Mutating a nanobody against a Hymenobacter PepSY domain-containing protein

Target, a PepSY domain-containing protein from Hymenobacter: MSSIPSRQPASTAAAASTEAQARAAVVRFVMQQPNAALYQLDSARVLEVDDHWQILVPRTDWAGRMPNKAAFDVDKQTGAVSPLAVK

Starting nanobody, numbered sequentially rather than by an antibody scheme: QVQLVESGGGLVQAGGSLRLSCTASGRTFDDYVVAWFRQAPGKERDRVSAITWITGRTWYHDSVKGRFTISRDNAKNTVYLQMNSLKPEDTAVYYCAARHWGSTSSDSAYAYWGQGTQVTVSS

All structures and binding outcomes here are computed predictions, with no measured affinities behind them.

1. Does Phe29Asp + Thr52Ile strengthen the starting binder's predicted hold on the target? Result: Yes, it does. In CDR1, Phe29 has no steady contact, whereas Asp29 forms a salt bridge with target Lys69. In CDR2, position 52 trades a hydrogen bond to target Gln54 for hydrophobic packing against target Leu47. Either could explain the gain, and this variant becomes the parent.

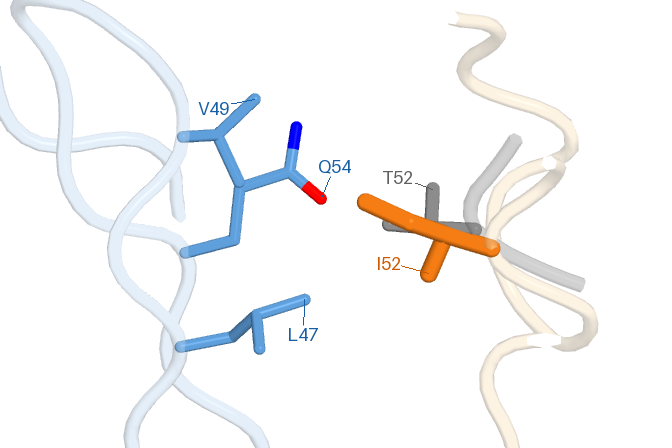
Thr52Ile beside target Leu47, Val49 and Gln54, with the old side chain gray, the new one orange and target residues blue. Only one of the repeated predictions is pictured each time, with dashes for its possible hydrogen bonds; the text counts only contacts that most of the models share.

2. What does Arg27Trp + Asp31Ser + Gly102Asp do to predicted affinity? Result: Lowers it sharply, with no reliable bound structure. Serine cannot keep Asp31's salt bridge to target Arg45, and a side chain at CDR3 position 102 may crowd target Val46 and Leu47. The parent stays.

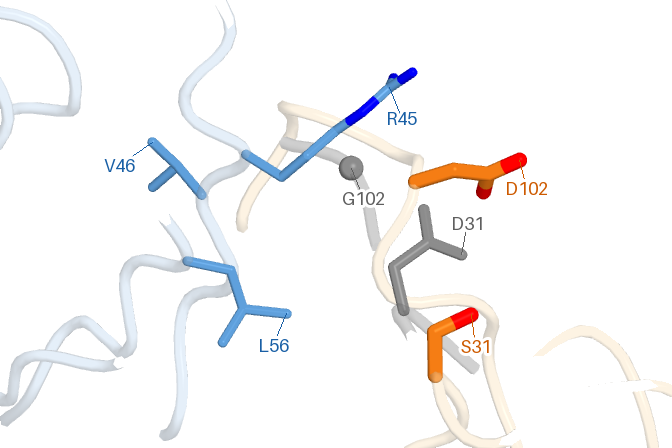
Asp31Ser and Gly102Asp near target Arg45, Val46 and Leu56.

3. Does Asp31Trp + Ile52Asp + Arg99Lys push predicted affinity up or down? Result: Far down, and the complex cannot be modelled with confidence. Likely costs are removing the charge that pairs with target Arg45 and placing a charge against hydrophobic target Leu47, which binder Arg99 only grazes.

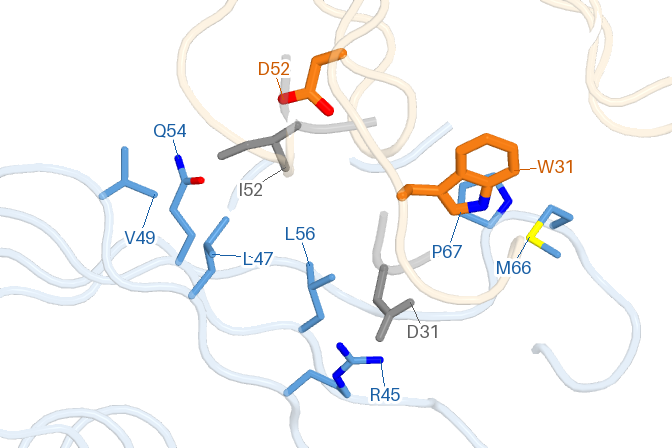
Asp31Trp and Ile52Asp with target residues including Arg45, Leu47 and Gln54.

4. Is Ile52Val + Gly102Ser + Ser103Asp positive, negative or null for predicted affinity? Result: Strongly negative, with no dependable pose. Valine may fall short of target Leu47, Ser102 adds bulk beside target Val46, and Asp103 could repel target Glu19. Their effects cannot be separated.

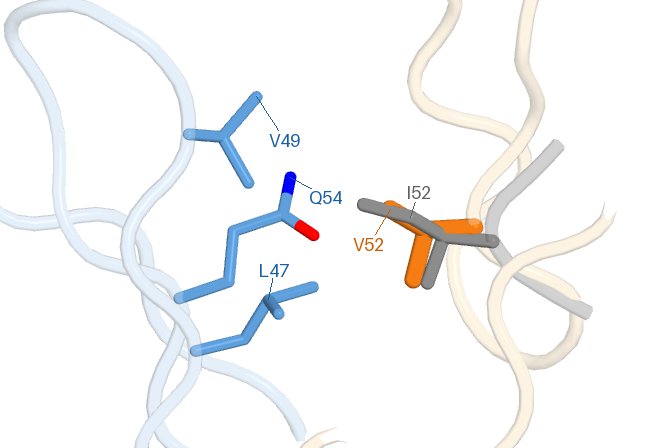
Ile52Val near target Leu47, Val49 and Gln54.

5. Is Trp101Phe + Asp107Leu tolerated without loss of predicted affinity? Result: Yes, and it improves greatly. In CDR3, Phe101 keeps tryptophan's packing against target Arg45, Val46, Leu47, Gln54 and Leu56, giving up Ile55, while binder Ile52 gains contact with target Gln54. The smaller ring may fit these strands better. Position 107 has no steady contact either way, but an indirect contribution remains possible. This is the new parent.

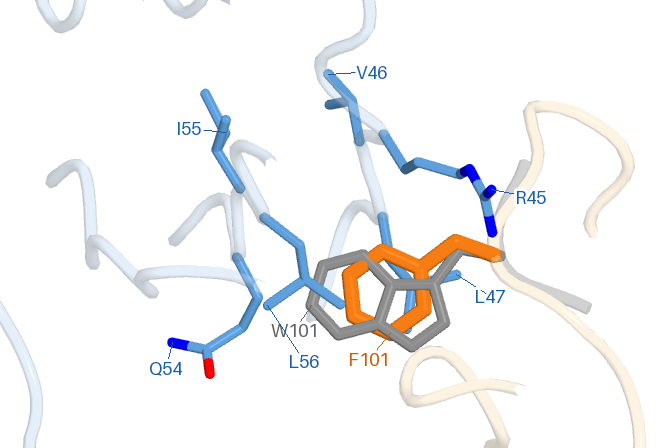
Trp101Phe against target Arg45, Val46, Leu47, Gln54, Ile55 and Leu56.

6. Does Thr58Asp + Leu107Asp strengthen predicted binding? Result: Yes, binding is modelled as stronger. Neither new aspartate contacts the target steadily, so the effect looks indirect. Flanking position 58 in CDR2, Arg57 gains a salt bridge to target Asp50, and Trp59 exchanges its hydrogen bond to that residue for packing on target Val49. The variant becomes the parent, with position 107 back to aspartate.

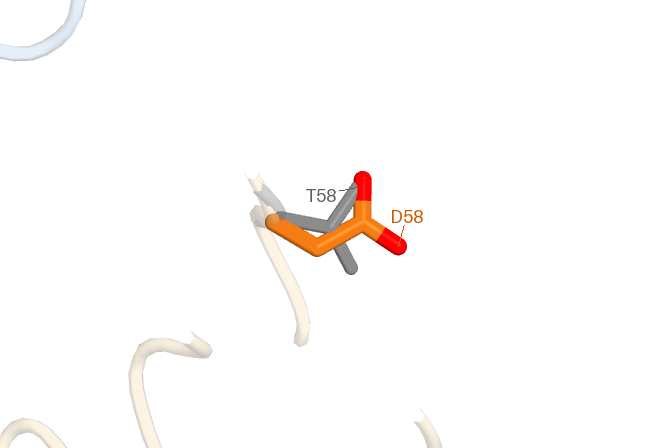
Thr58Asp, with no target residue close enough to draw.

7. What does Arg27Thr + Phe101Leu + Ser103Asp do to predicted affinity? Result: Lowers it greatly, leaving the binding mode uncertain. Leucine lacks the flat ring that Phe101 lays on the target's strands. The parent's Ser103 hydrogen-bonds to target Glu19, which aspartate would probably repel.

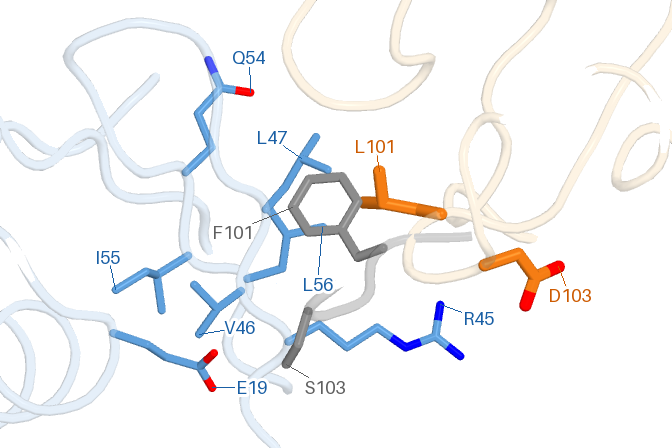
Phe101Leu and Ser103Asp with target residues including Glu19, Arg45 and Leu47.

8. Which way does Asp30Ala + Ser103Asp move predicted affinity? Result: Steeply down. Asp30 packs along the target's Met66–Lys69 stretch, hydrogen-bonding to the Asn68 backbone and pairing with Lys69; alanine keeps only the Pro67 contact. Asp103 finds a salt bridge to target Arg23 but sits near the like charge of target Glu19, and binder Gly102 loses its backbone hydrogen bond to target Val46. The new bridge apparently cannot compensate.

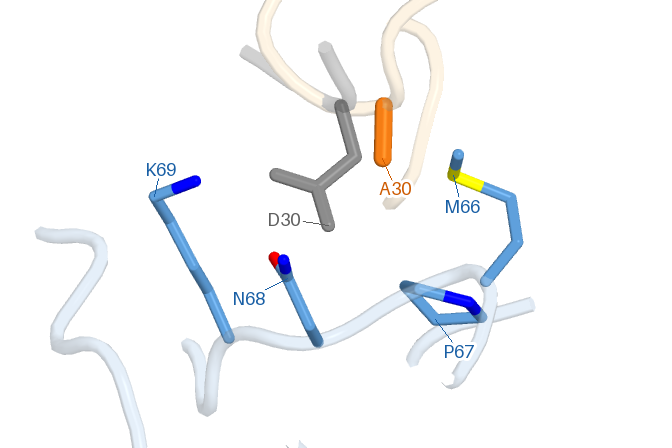
Asp30Ala beside target Met66, Pro67, Asn68 and Lys69.

9. How does Asp31Leu + Ile54Pro rate for predicted affinity: positive, negative or null? Result: Heavily negative, with no trustworthy complex. Leucine removes the charge facing target Arg45. In CDR2, Ile54 packs on target Leu56 and Val86 and makes a backbone hydrogen bond with target Lys87, an arrangement that rigid proline could distort.

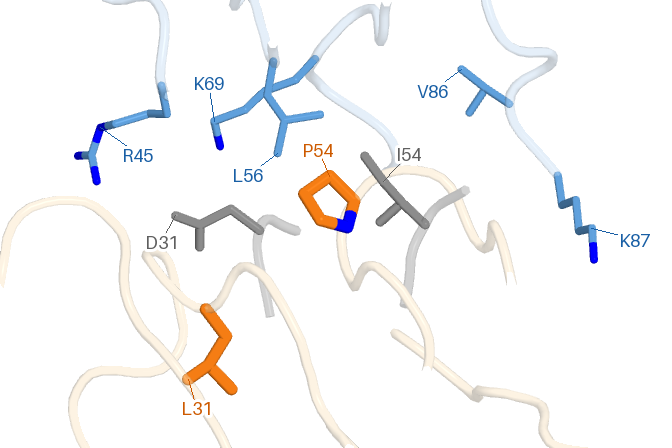
Ile54Pro and Asp31Leu near target Arg45, Leu56, Lys69, Val86 and Lys87.

10. Can the parent take Asp29Leu + Ile52Val without losing predicted affinity? Result: No, much is lost, and the pose is unresolved. The parent's Asp29 bridges both Arg45 and Lys69 of the target, which leucine cannot do. Valine may also weaken packing on target Leu47 and Gln54, though it is again not tested alone.

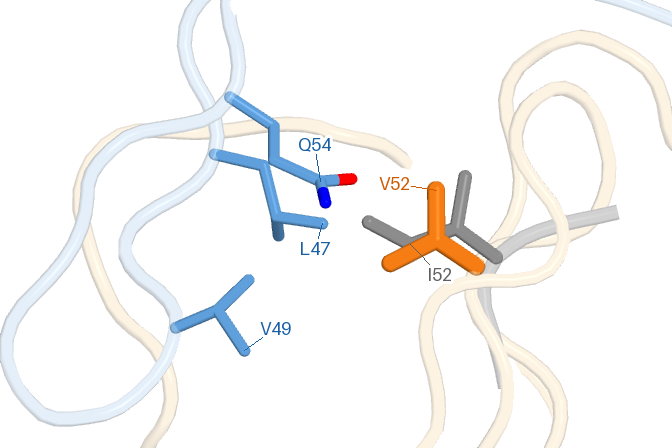
Ile52Val alongside target Leu47, Val49 and Gln54.

11. Does Arg27Met + Thr28Phe + Ile54Asp tighten the binder's predicted grip? Result: No, it becomes much weaker. Asp54 keeps the backbone hydrogen bond to target Lys87 but loses the packing on target Leu56 and Val86, suggesting that this patch needs a hydrophobic side chain. Positions 27 and 28 make marginal contact at most, before or after. Binder Ser103 also loses its bond to target Glu19.

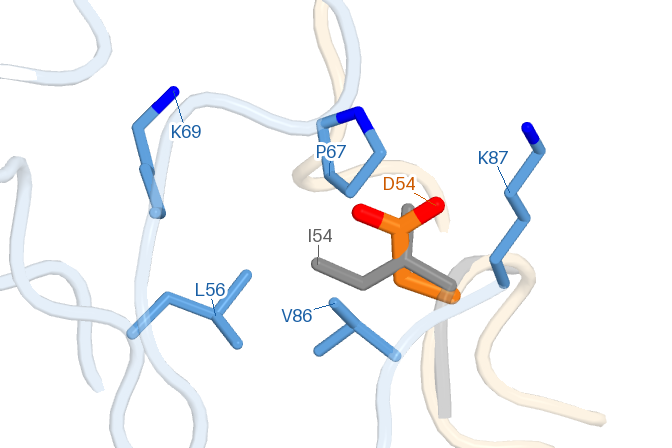
Ile54Asp among target Leu56, Pro67, Lys69, Val86 and Lys87.

12. What does Asp29Trp + Asp30Trp do to predicted affinity? Result: Reduces it drastically. Trp29 finds no steady partner, and Trp30 packs on target Met66 and Pro67 without aspartate's polar bonds. Binder Asp31 picks up target Lys69, but backbone bonds to target Val46 and Lys87 disappear. Bulk seems a poor substitute for negative charge here.

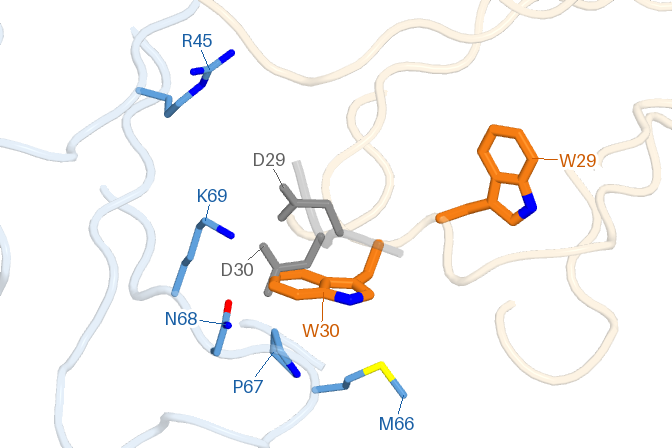
Asp30Trp and Asp29Trp near target Arg45, Met66, Pro67, Asn68 and Lys69.

13. Would you expect Asp30Tyr + Phe101Ser + Ser103Tyr to push affinity up or down? Result: Far down in the prediction, with no convincing pose. The variant removes a charge partner for target Lys69, strips the ring from position 101 and replaces the small serine at target Glu19 with a bulky residue. Any of these could be responsible.

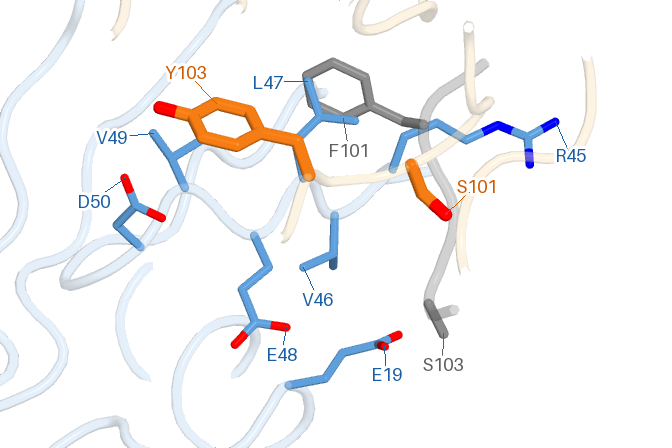
Phe101Ser and Ser103Tyr with target residues including Glu19, Arg45 and Leu47.

14. Is the predicted effect of Asp31Thr + Ile52Leu positive, negative or null? Result: Markedly negative, by a wide margin. Thr31 rests against target Lys69 instead of bridging to target Arg45. Leu52 keeps contact with target Gln54 but loses Leu47, suggesting that shape matters as well as hydrophobicity. CDR3 also loses hydrogen bonds to target Val46 and Glu19.

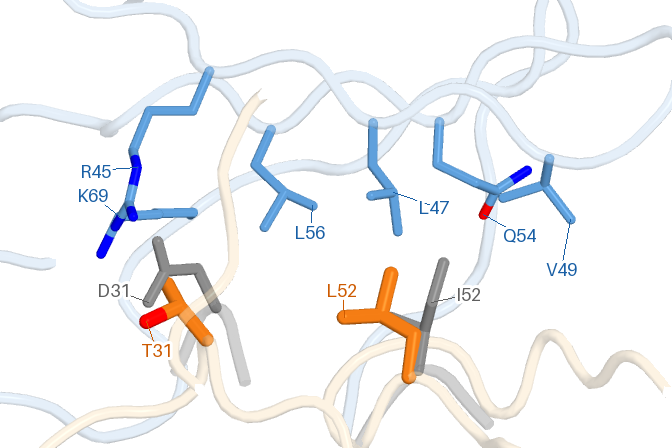
Ile52Leu and Asp31Thr with target residues including Arg45, Leu47, Gln54 and Lys69.

15. Is Arg99Lys + Ser103Gly tolerated with predicted affinity intact? Result: No, some is lost. Lys99 skims target Leu47 just as arginine does. Gly103 has no hydroxyl for target Glu19, and binder Gly102 loses its backbone bond to target Val46, perhaps because the loop becomes more flexible.

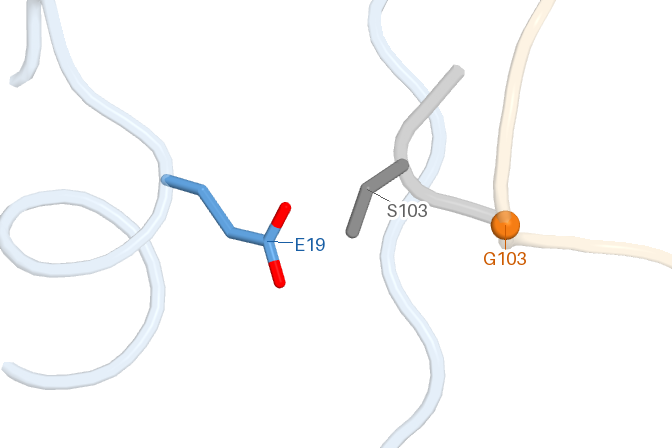
Ser103Gly near target Glu19.

16. Does Ile54Val + Arg57Gly strengthen predicted binding? Result: No, it gets weaker. Val54 preserves the contacts with target Leu56, Val86 and Lys87. Gly57 gives up the salt bridge to target Asp50 and packing on target Val49 and Gln54, making it the likelier cause. New hydrogen bonds from binder Trp59 and Asn74 do not appear to make up the difference.

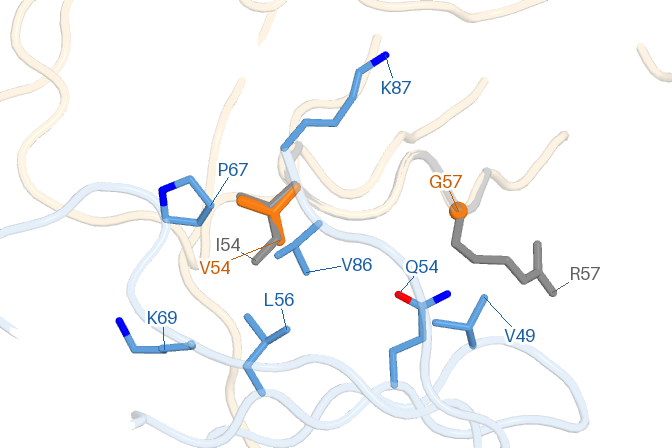
Ile54Val and Arg57Gly with target residues including Val49, Gln54, Leu56 and Val86.

17. What does Ser106Tyr + Asp107Leu + Tyr110Phe do to predicted affinity? Result: Raises it. In CDR3, Ser106 has no steady contact, whereas Tyr106 packs on target Leu47, Val49 and Asp50, hydrogen-bonds to Asp50 and pairs backbones with Glu48. A ring with a polar tip suits this mixed surface. Positions 107 and 110 still lack steady contacts, so tyrosine is the probable, though not isolated, contributor. All three mutations enter the parent.

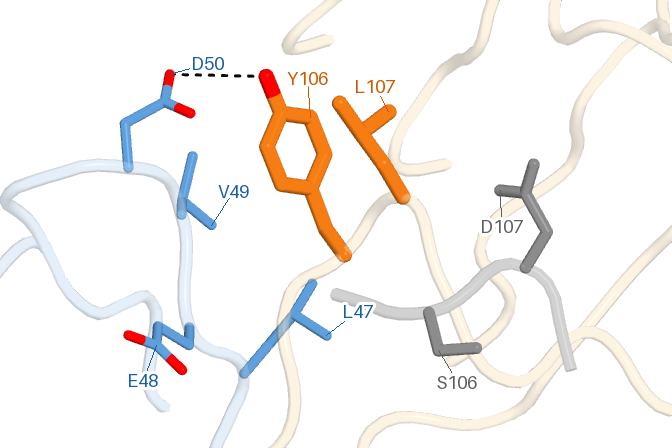
Ser106Tyr and Asp107Leu near target Leu47, Glu48, Val49 and Asp50, with the old binder laid onto the new pose.

18. In which direction does Asp29Tyr + Thr55Val shift predicted affinity? Result: A long way down. Tyr29 loses the salt bridges to target Arg45 and Lys69 and gains no steady contact. In CDR2, Val55 still packs on target Leu84 but, lacking threonine's hydroxyl, cannot hydrogen-bond to target Gln54. Both polar losses may matter.

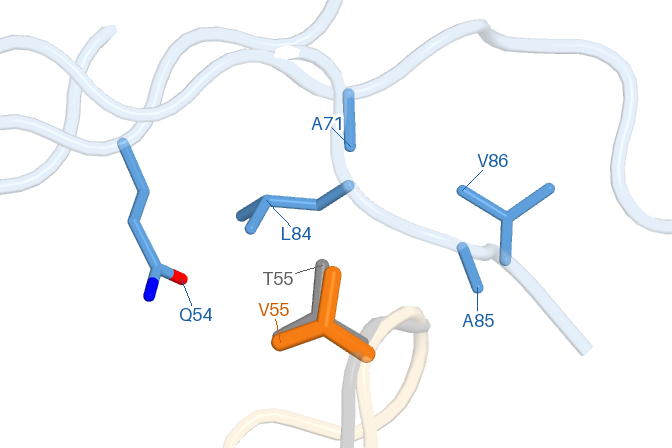
Thr55Val near target Gln54, Ala71, Leu84, Ala85 and Val86.

19. Would you rate Asp29Gly + Ser103Phe as positive, negative or null for affinity? Result: Strongly negative, as modelled. Gly29 forfeits its salt bridges. Phe103 only brushes the target, losing serine's hydrogen bonds to target Glu19 and the Val46 backbone. Binder Thr104 also loses its backbone bond to target Glu48, suggesting that the ring displaces CDR3 from the strand. The parent stays.

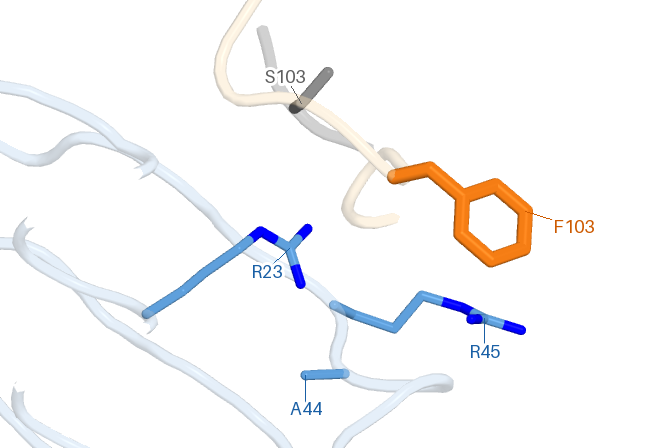
Ser103Phe near target Arg23, Ala44 and Arg45, with the old binder laid onto the new pose.

The best design is variant 17, which carries Phe29Asp + Thr52Ile + Thr58Asp + Trp101Phe + Ser106Tyr + Asp107Leu + Tyr110Phe. It has a confidently modelled interface and is predicted to bind far better than the start.

Its sequence: QVQLVESGGGLVQAGGSLRLSCTASGRTDDDYVVAWFRQAPGKERDRVSAIIWITGRDWYHDSVKGRFTISRDNAKNTVYLQMNSLKPEDTAVYYCAARHFGSTSYLSAFAYWGQGTQVTVSS

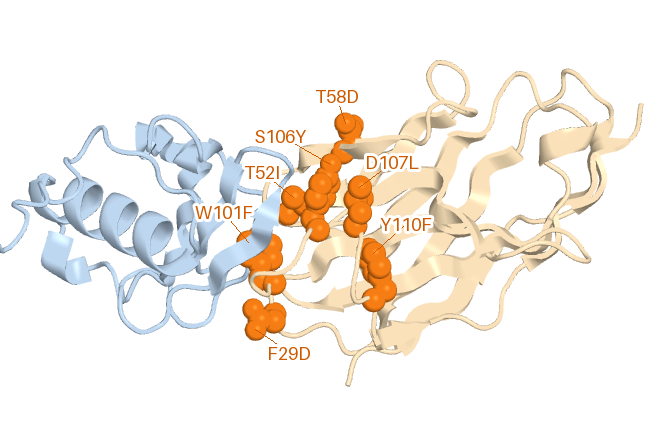
The final complex, with the target pale blue, the binder pale orange and side chains that differ from the start as orange spheres.

Because every variant combines mutations, preferences at single positions are inferences. In CDR1, the predictions favor aspartates at 29, 30 and 31, facing target Arg45 and Lys69. In CDR2, they favor isoleucine at 52 against target Leu47, a branched hydrophobic residue at 54 against target Leu56 and Val86, threonine at 55 for target Gln54, and arginine at 57 for target Asp50.

In CDR3, they favor phenylalanine at 101 on the target's strands, glycine at 102, serine at 103 for target Glu19, and tyrosine at 106 over target Leu47, Val49 and Asp50. This arrangement lets the loop's backbone pair with target Val46 and Glu48. The predictions argue against neutralizing the CDR1 aspartates, putting charge at 52 or 54, removing the ring at 101, or placing bulky or acidic side chains at 102 and 103.